A phenylalanine on one of the target's helices is the landmark of this site, with the starting nanobody's CDR1 and CDR3 both resting against it and a loop rich in polar side chains close by. The target is a retrotransposon Copia-like N-terminal domain-containing protein from pigeon pea (Cajanus cajan), and the sequence may cover only one domain of it. All structures and binding changes here are computed, with a model judging predicted interfaces, and none is measured.

Target sequence: MNSSPPSPPPPPIHANPVNTVPPKNLPPNSHLSLTFSHTISEKLDTKNYLLWCQQVEPVIKGHRLHHYLVNPQIPQKFATLANRDAGRISESYLAWEQQDQLLLSWLQSSMSKDMLTRVIGCKSSFQLWDKIHSYFHSHMNAKARQLRNELRSTTLENMSISEYVL

Starting nanobody: QVQLQESGGGLVQAGGSLRLSCAASGSSFTMSVMGWYRQAPGKQRELVAHSTESGYTNYADSVKGRFTISRDNAKNTVYLQMNSLKPEDTAVYYCNAKRYDDGLNLYQYWGQGTQVTVSS

Residues are numbered sequentially along each chain, without an antibody numbering scheme. Each candidate makes one substitution in the running best, initially the starting nanobody, and is compared with it.

## Candidate 1: position 100

Histidine goes in place of Tyr100, in the binder's CDR3. The tyrosine packs against the target's Pro72, Ile74 and landmark Phe126, and hydrogen-bonds to the Pro72 backbone.

The substitution is predicted to weaken binding greatly, and the starting design stays. The model cannot place this variant with confidence, so its contacts are unknown. Histidine is more polar than tyrosine and plausibly a poor match for such a hydrophobic patch.

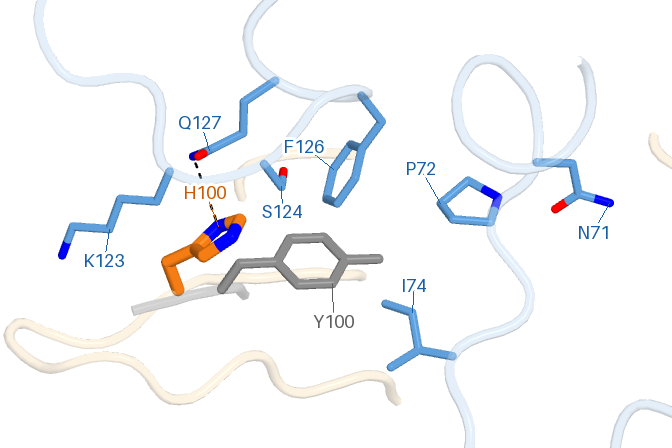
Histidine in place of Tyr100, with the old side chain gray, the new one orange and target residues, including Pro72, Ile74 and Phe126, blue. Only one of the repeated predictions is pictured each time, with dashes for its possible hydrogen bonds; only those that persist from model to model count as bonds in the text.

## Candidate 2: position 98

Methionine in place of Lys98 alters a CDR3 residue that hydrogen-bonds to the target's Asn71.

This candidate underperforms badly in silico and is dropped. Again no reliable pose emerges. Methionine has much of lysine's length but cannot donate a side-chain hydrogen bond, which suggests that the link to Asn71 matters.

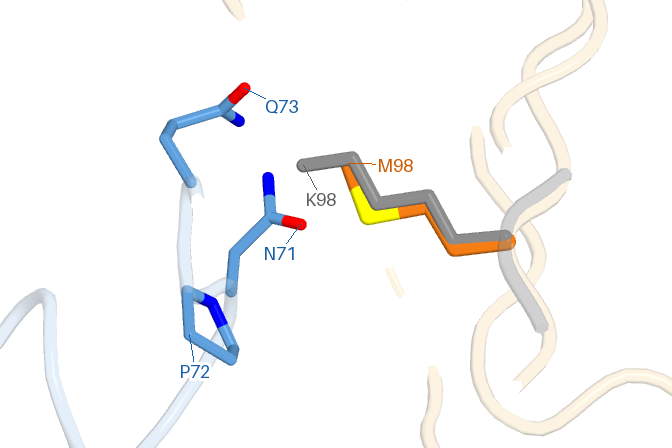
Methionine in place of Lys98, laid onto the earlier pose, beside target Asn71, Pro72 and Gln73.

## Candidate 3: position 98

The binder's Lys98, partner of target Asn71, now gives way to glutamine.

Predicted binding is about unchanged, so lysine stays. Glutamine hydrogen-bonds to the target's Asn71 and Gln73, while the pose shifts and binder Tyr100 loses its bond to the target's Pro72 backbone. A neutral amide evidently can serve here, so hydrogen bonding seems to count for more than positive charge.

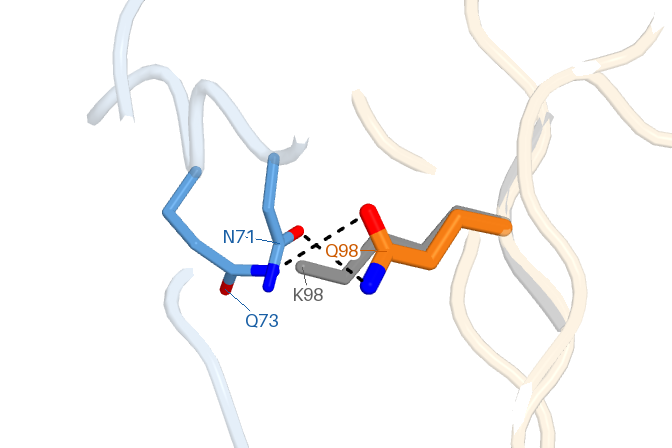
Glutamine in place of Lys98, with the old binder laid onto the new pose, beside target Asn71 and Gln73.

## Candidate 4: position 56

In CDR2, isoleucine goes in place of Tyr56, whose ring lies against the target's Val70 and His133.

The substitution is expected neither to help nor to hurt, and it is not kept. Isoleucine retains only the His133 contact. In the shifted pose, binder Ser54 gains contacts with target Asp130, but binder Glu53 comes close to that same negative charge, and binder Tyr37 loses its hydrogen bond to target Asn71. Gains and losses may roughly cancel.

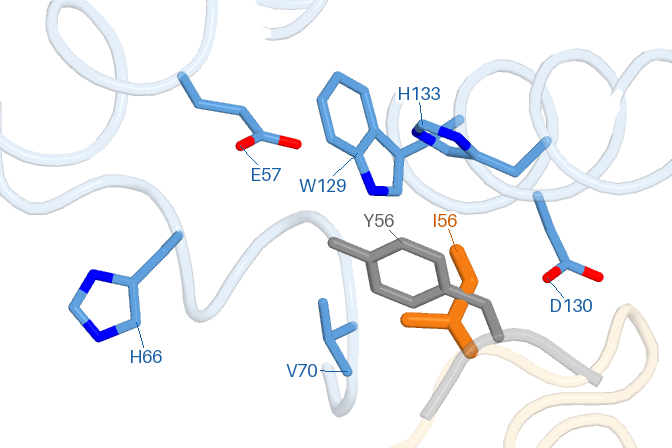
Isoleucine in place of Tyr56, among target residues including Val70, Asp130 and His133.

## Candidate 5: position 102

Asparagine in place of Asp102 removes a negative charge from CDR3. The aspartate contacts the target's Lys123 through its own backbone, by a hydrogen bond.

The change is predicted to weaken binding, and aspartate stays. The variant has no dependable pose. Asparagine could make the same backbone bond, so that contact does not explain the loss. The charge may be useful near Lys123, or the side chain may help shape the loop.

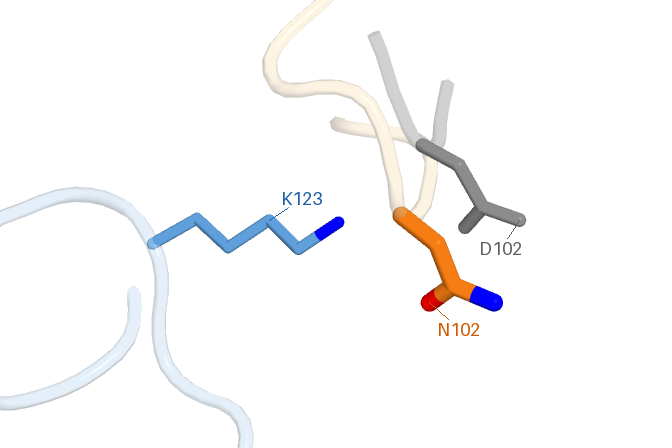
Asparagine in place of Asp102, near target Lys123.

## Candidate 6: position 103

Next door in CDR3, aspartate goes in place of Gly103, which has no consistent contact with the target.

This candidate outperforms the starting design in silico and becomes the running best. The new aspartate forms a salt bridge with target Lys123. Binder Lys98 also gains hydrogen bonds to the target's Gln73 and to the backbones of Asn71 and Pro72. Charge pairing may contribute, and replacing a flexible glycine may also steady the loop.

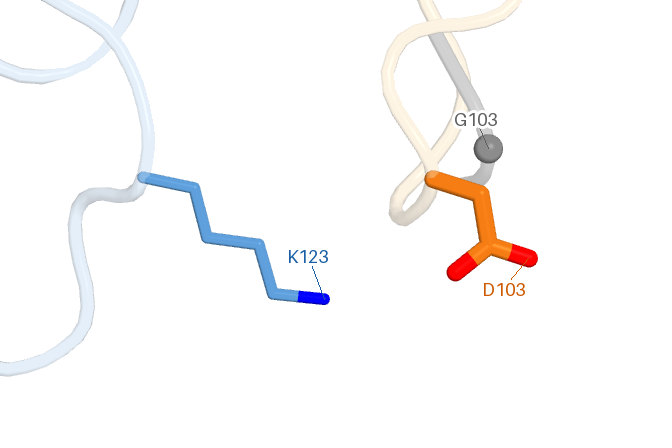
Aspartate in place of Gly103, near target Lys123.

## Candidate 7: position 50

With Asp103 carried forward, leucine goes in place of His50 in CDR2. The histidine packs against the target's Val70 and Asn71 and hydrogen-bonds to the Val70 backbone.

The substitution is predicted to strengthen binding and joins the running best. Leucine keeps the packing on both residues without the hydrogen bond. The pose shifts, and binder Lys98 gives up the bonds it has just gained. A nonpolar side chain probably suits the surface of Val70 better, since burying a polar ring costs it favorable contact with water.

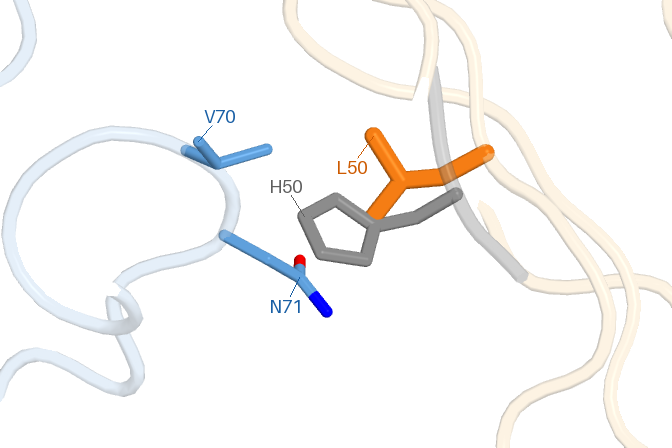
Leucine in place of His50, beside target Val70 and Asn71.

## Candidate 8: position 109

The running best, now carrying Leu50 and Asp103, receives isoleucine in place of Tyr109. This CDR3 tyrosine makes no lasting contact with the target.

The change is expected to hurt considerably and is discarded. Isoleucine has no steady contact either, but the pose moves, and binder Leu106 and Gln108 both lose hold of target Gln73. The effect looks indirect: the tyrosine may brace CDR3 so that its neighbors reach the target.

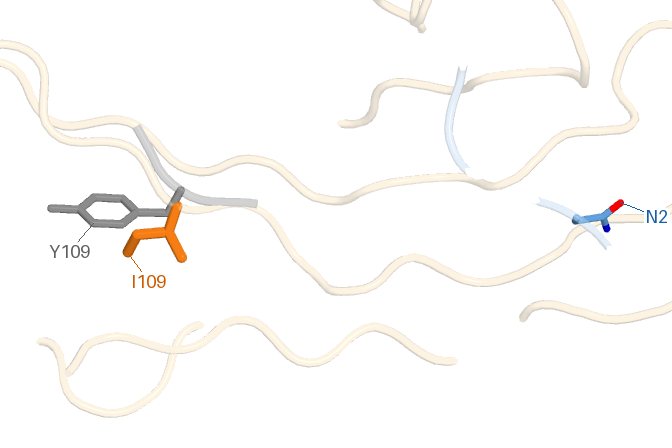
Isoleucine in place of Tyr109, with target Asn2 drawn.

## Candidate 9: position 109

Aspartate in place of Tyr109 puts a small, charged side chain at the same binder position, which lacks a steady partner on the target.

In silico it falls far below the running best, and tyrosine stays. Aspartate finds no stable partner, and the shifted pose again separates binder Leu106 and Gln108 from target Gln73. New contacts from binder Ser54 to target His133, and from binder Tyr56 to target Glu57, do not compensate. That such different replacements lose the same contacts supports a structural role for the tyrosine.

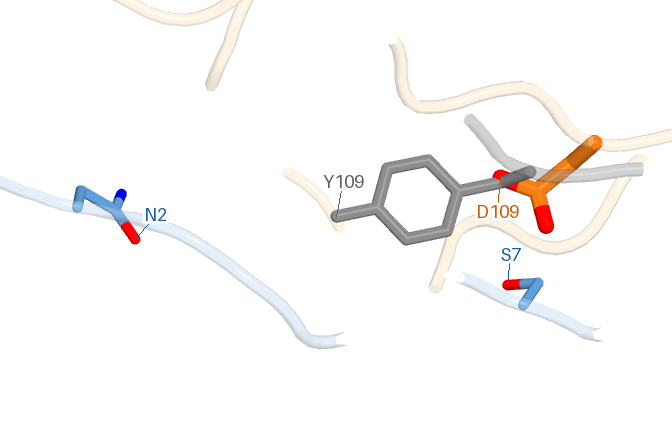
Aspartate in place of Tyr109, with target Asn2 and Ser7 drawn.

## Candidate 10: position 103

Isoleucine goes in place of the binder's Asp103. In the current pose, the aspartate only grazes the target's Tyr93 and Lys123.

Predicted binding holds about level, and aspartate is retained. The nanobody adopts a different pose, with isoleucine packing against target Glu57, His66, Val70 and Trp129 and bonding to Trp129 through its backbone. The comparison is thus between two arrangements and says little about isoleucine in the earlier one. Still, the model evidently does not require a salt bridge from this position.

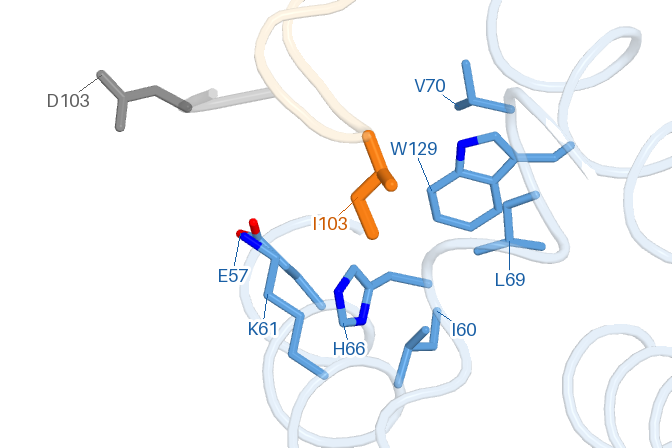
Isoleucine in place of Asp103, with the old binder laid onto the new pose, among target residues including Glu57, His66, Val70 and Trp129.

## Candidate 11: position 98

Arginine in place of Lys98 preserves the positive charge of the binder residue that hydrogen-bonds to target Asn71.

The substitution is predicted to weaken binding sharply and is not carried forward. Arginine merely brushes the target's Val70 and Pro72, and the Asn71 bond is gone. As the pose shifts, binder Tyr100 loses its contacts with the target's Pro72 backbone and Ile74, and binder Leu104 leaves target Trp96. The broad guanidinium group probably fits poorly where a lysine or glutamine tip can reach Asn71.

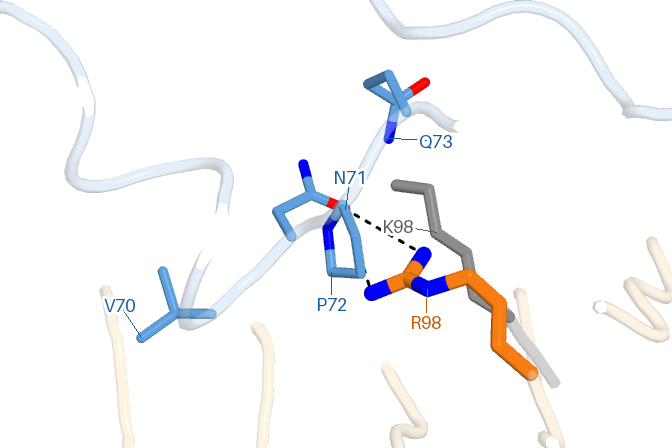
Arginine in place of Lys98, beside target Val70, Asn71, Pro72 and Gln73.

## Candidate 12: position 108

Glutamate goes in place of Gln108, a CDR3 residue hydrogen-bonded to the target's Gln73.

The two designs perform about equally in silico, and glutamine stays. Glutamate also bonds to Gln73. Either side chain can accept a hydrogen bond from an amide, which likely explains why the added charge makes little difference.

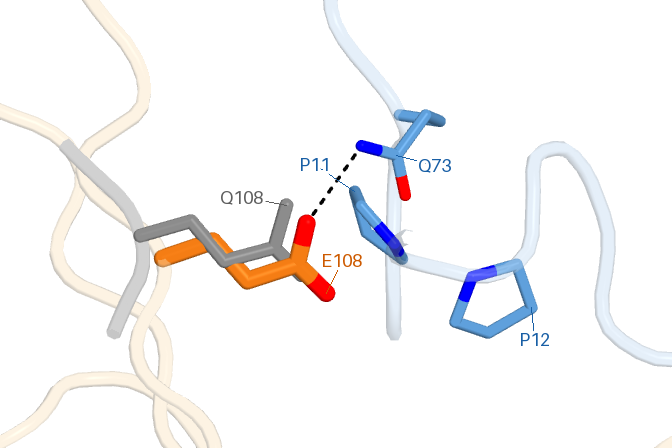
Glutamate in place of Gln108, near target Pro11, Pro12 and Gln73.

## Candidate 13: position 56

Tryptophan in place of Tyr56 enlarges the binder ring that rests on target Val70 and His133.

This is expected to hurt binding, so tyrosine remains. Tryptophan keeps His133 but loses Val70, and the pose shifts, bringing binder Leu104 onto target Phe126. Isoleucine also loses Val70 without a predicted penalty, so that loss alone is no explanation. The bulkier ring may simply be harder to accommodate.

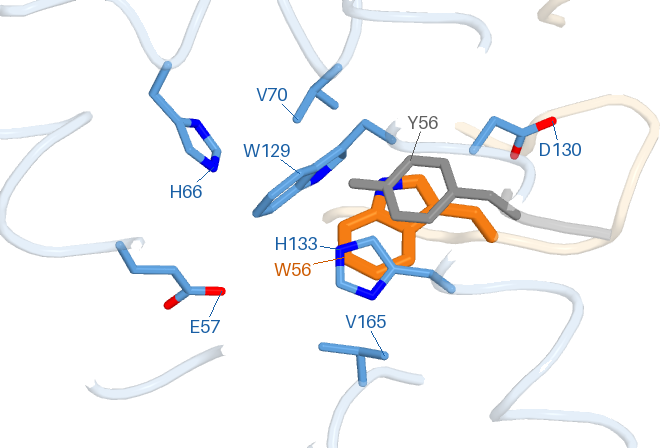
Tryptophan in place of Tyr56, among target residues including Val70, Trp129 and His133.

## Candidate 14: position 100

Isoleucine goes in place of the binder's Tyr100, which packs against target Pro72, Ile74 and Phe126 and hydrogen-bonds to the Pro72 backbone.

The substitution is predicted to strengthen binding, and this candidate becomes the running best. Isoleucine keeps the same packing partners without the hydrogen bond. In the shifted pose, binder Ser54 gains a backbone bond to target Asp130, and binder Tyr56 bonds to target Glu57 and, through its backbone, His133. Binder Gln108 loses its bond to target Gln73. A compact hydrophobic side chain appears to suit the patch and may let CDR2 settle closer.

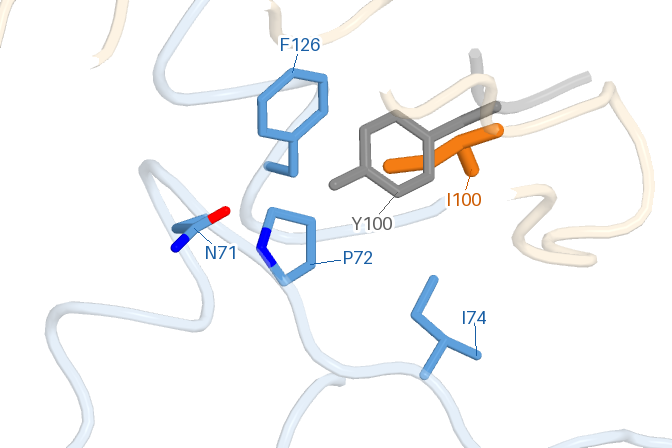
Isoleucine in place of Tyr100, beside target Asn71, Pro72, Ile74 and Phe126.

## Candidate 15: position 100

Valine in place of Ile100 trims a carbon from the binder side chain that touches target Pro72, Ile74 and Phe126.

Predicted binding scarcely changes, and isoleucine stays. Valine packs only against Ile74, and in the shifted pose binder Asp103 loses a backbone hydrogen bond to target Lys77. The contacts do not explain why this costs so little, but the result fits a preference for nonpolar character with some latitude in size.

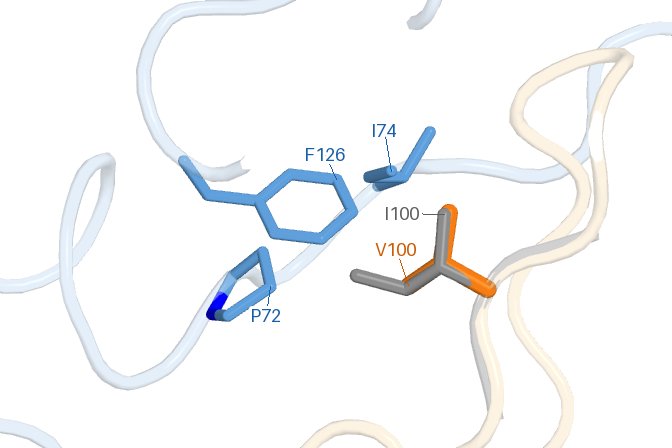
Valine in place of Ile100, with the old binder laid onto the new pose, beside target Pro72, Ile74 and Phe126.

## The overall best

Candidate 14 is the overall best, carrying leucine in place of His50, isoleucine in place of Tyr100 and aspartate in place of Gly103. It far outperforms the starting nanobody in silico, and its interface is predicted with confidence.

Final nanobody: QVQLQESGGGLVQAGGSLRLSCAASGSSFTMSVMGWYRQAPGKQRELVALSTESGYTNYADSVKGRFTISRDNAKNTVYLQMNSLKPEDTAVYYCNAKRIDDDLNLYQYWGQGTQVTVSS

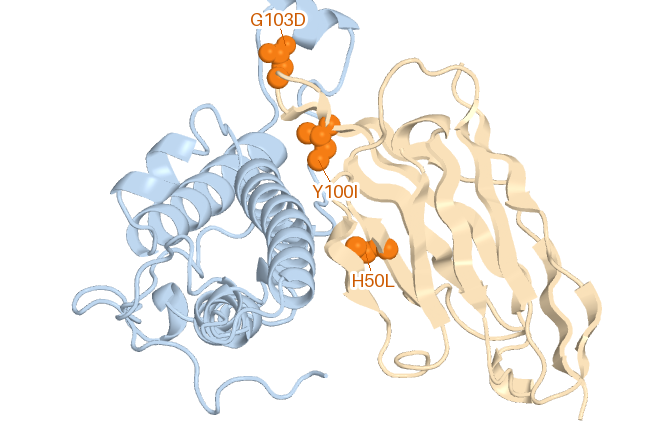
The whole final complex, with the target pale blue, the binder pale orange and side chains that differ from the start as orange spheres.

## What this target wants

The predictions favor nonpolar cover at two places. The target's Pro72, Ile74 and Phe126 suit isoleucine or valine at binder position 100, with binder Ser32, Val33 and Thr52 also lying against Phe126. The target's Val70 and Asn71 suit leucine at binder position 50. At both positions, a hydrogen bond proves expendable in the model.

Polar contacts surround this packing. Target Asn71 bonds to binder Tyr37 and to position 98, where lysine or glutamine is favored. Target Asp130 bonds to binder Thr52 and Ser54, which are never varied, while binder Tyr56 reaches target Glu57, Val70, Trp129 and His133.

In CDR3, the predictions favor aspartate over asparagine at 102 and over glycine at 103, although in the final pose these residues bond through their backbones, to target Lys123 and Lys77 respectively. Binder Leu104 and Leu106 add packing around target Trp96 and Ile74. Binder Tyr109 is best kept even without a steady target contact, probably because it supports the loop.

The substitutions to avoid, on these predictions, are histidine at binder position 100, methionine or arginine at 98, tryptophan at 56, asparagine at 102, and isoleucine or aspartate at 109.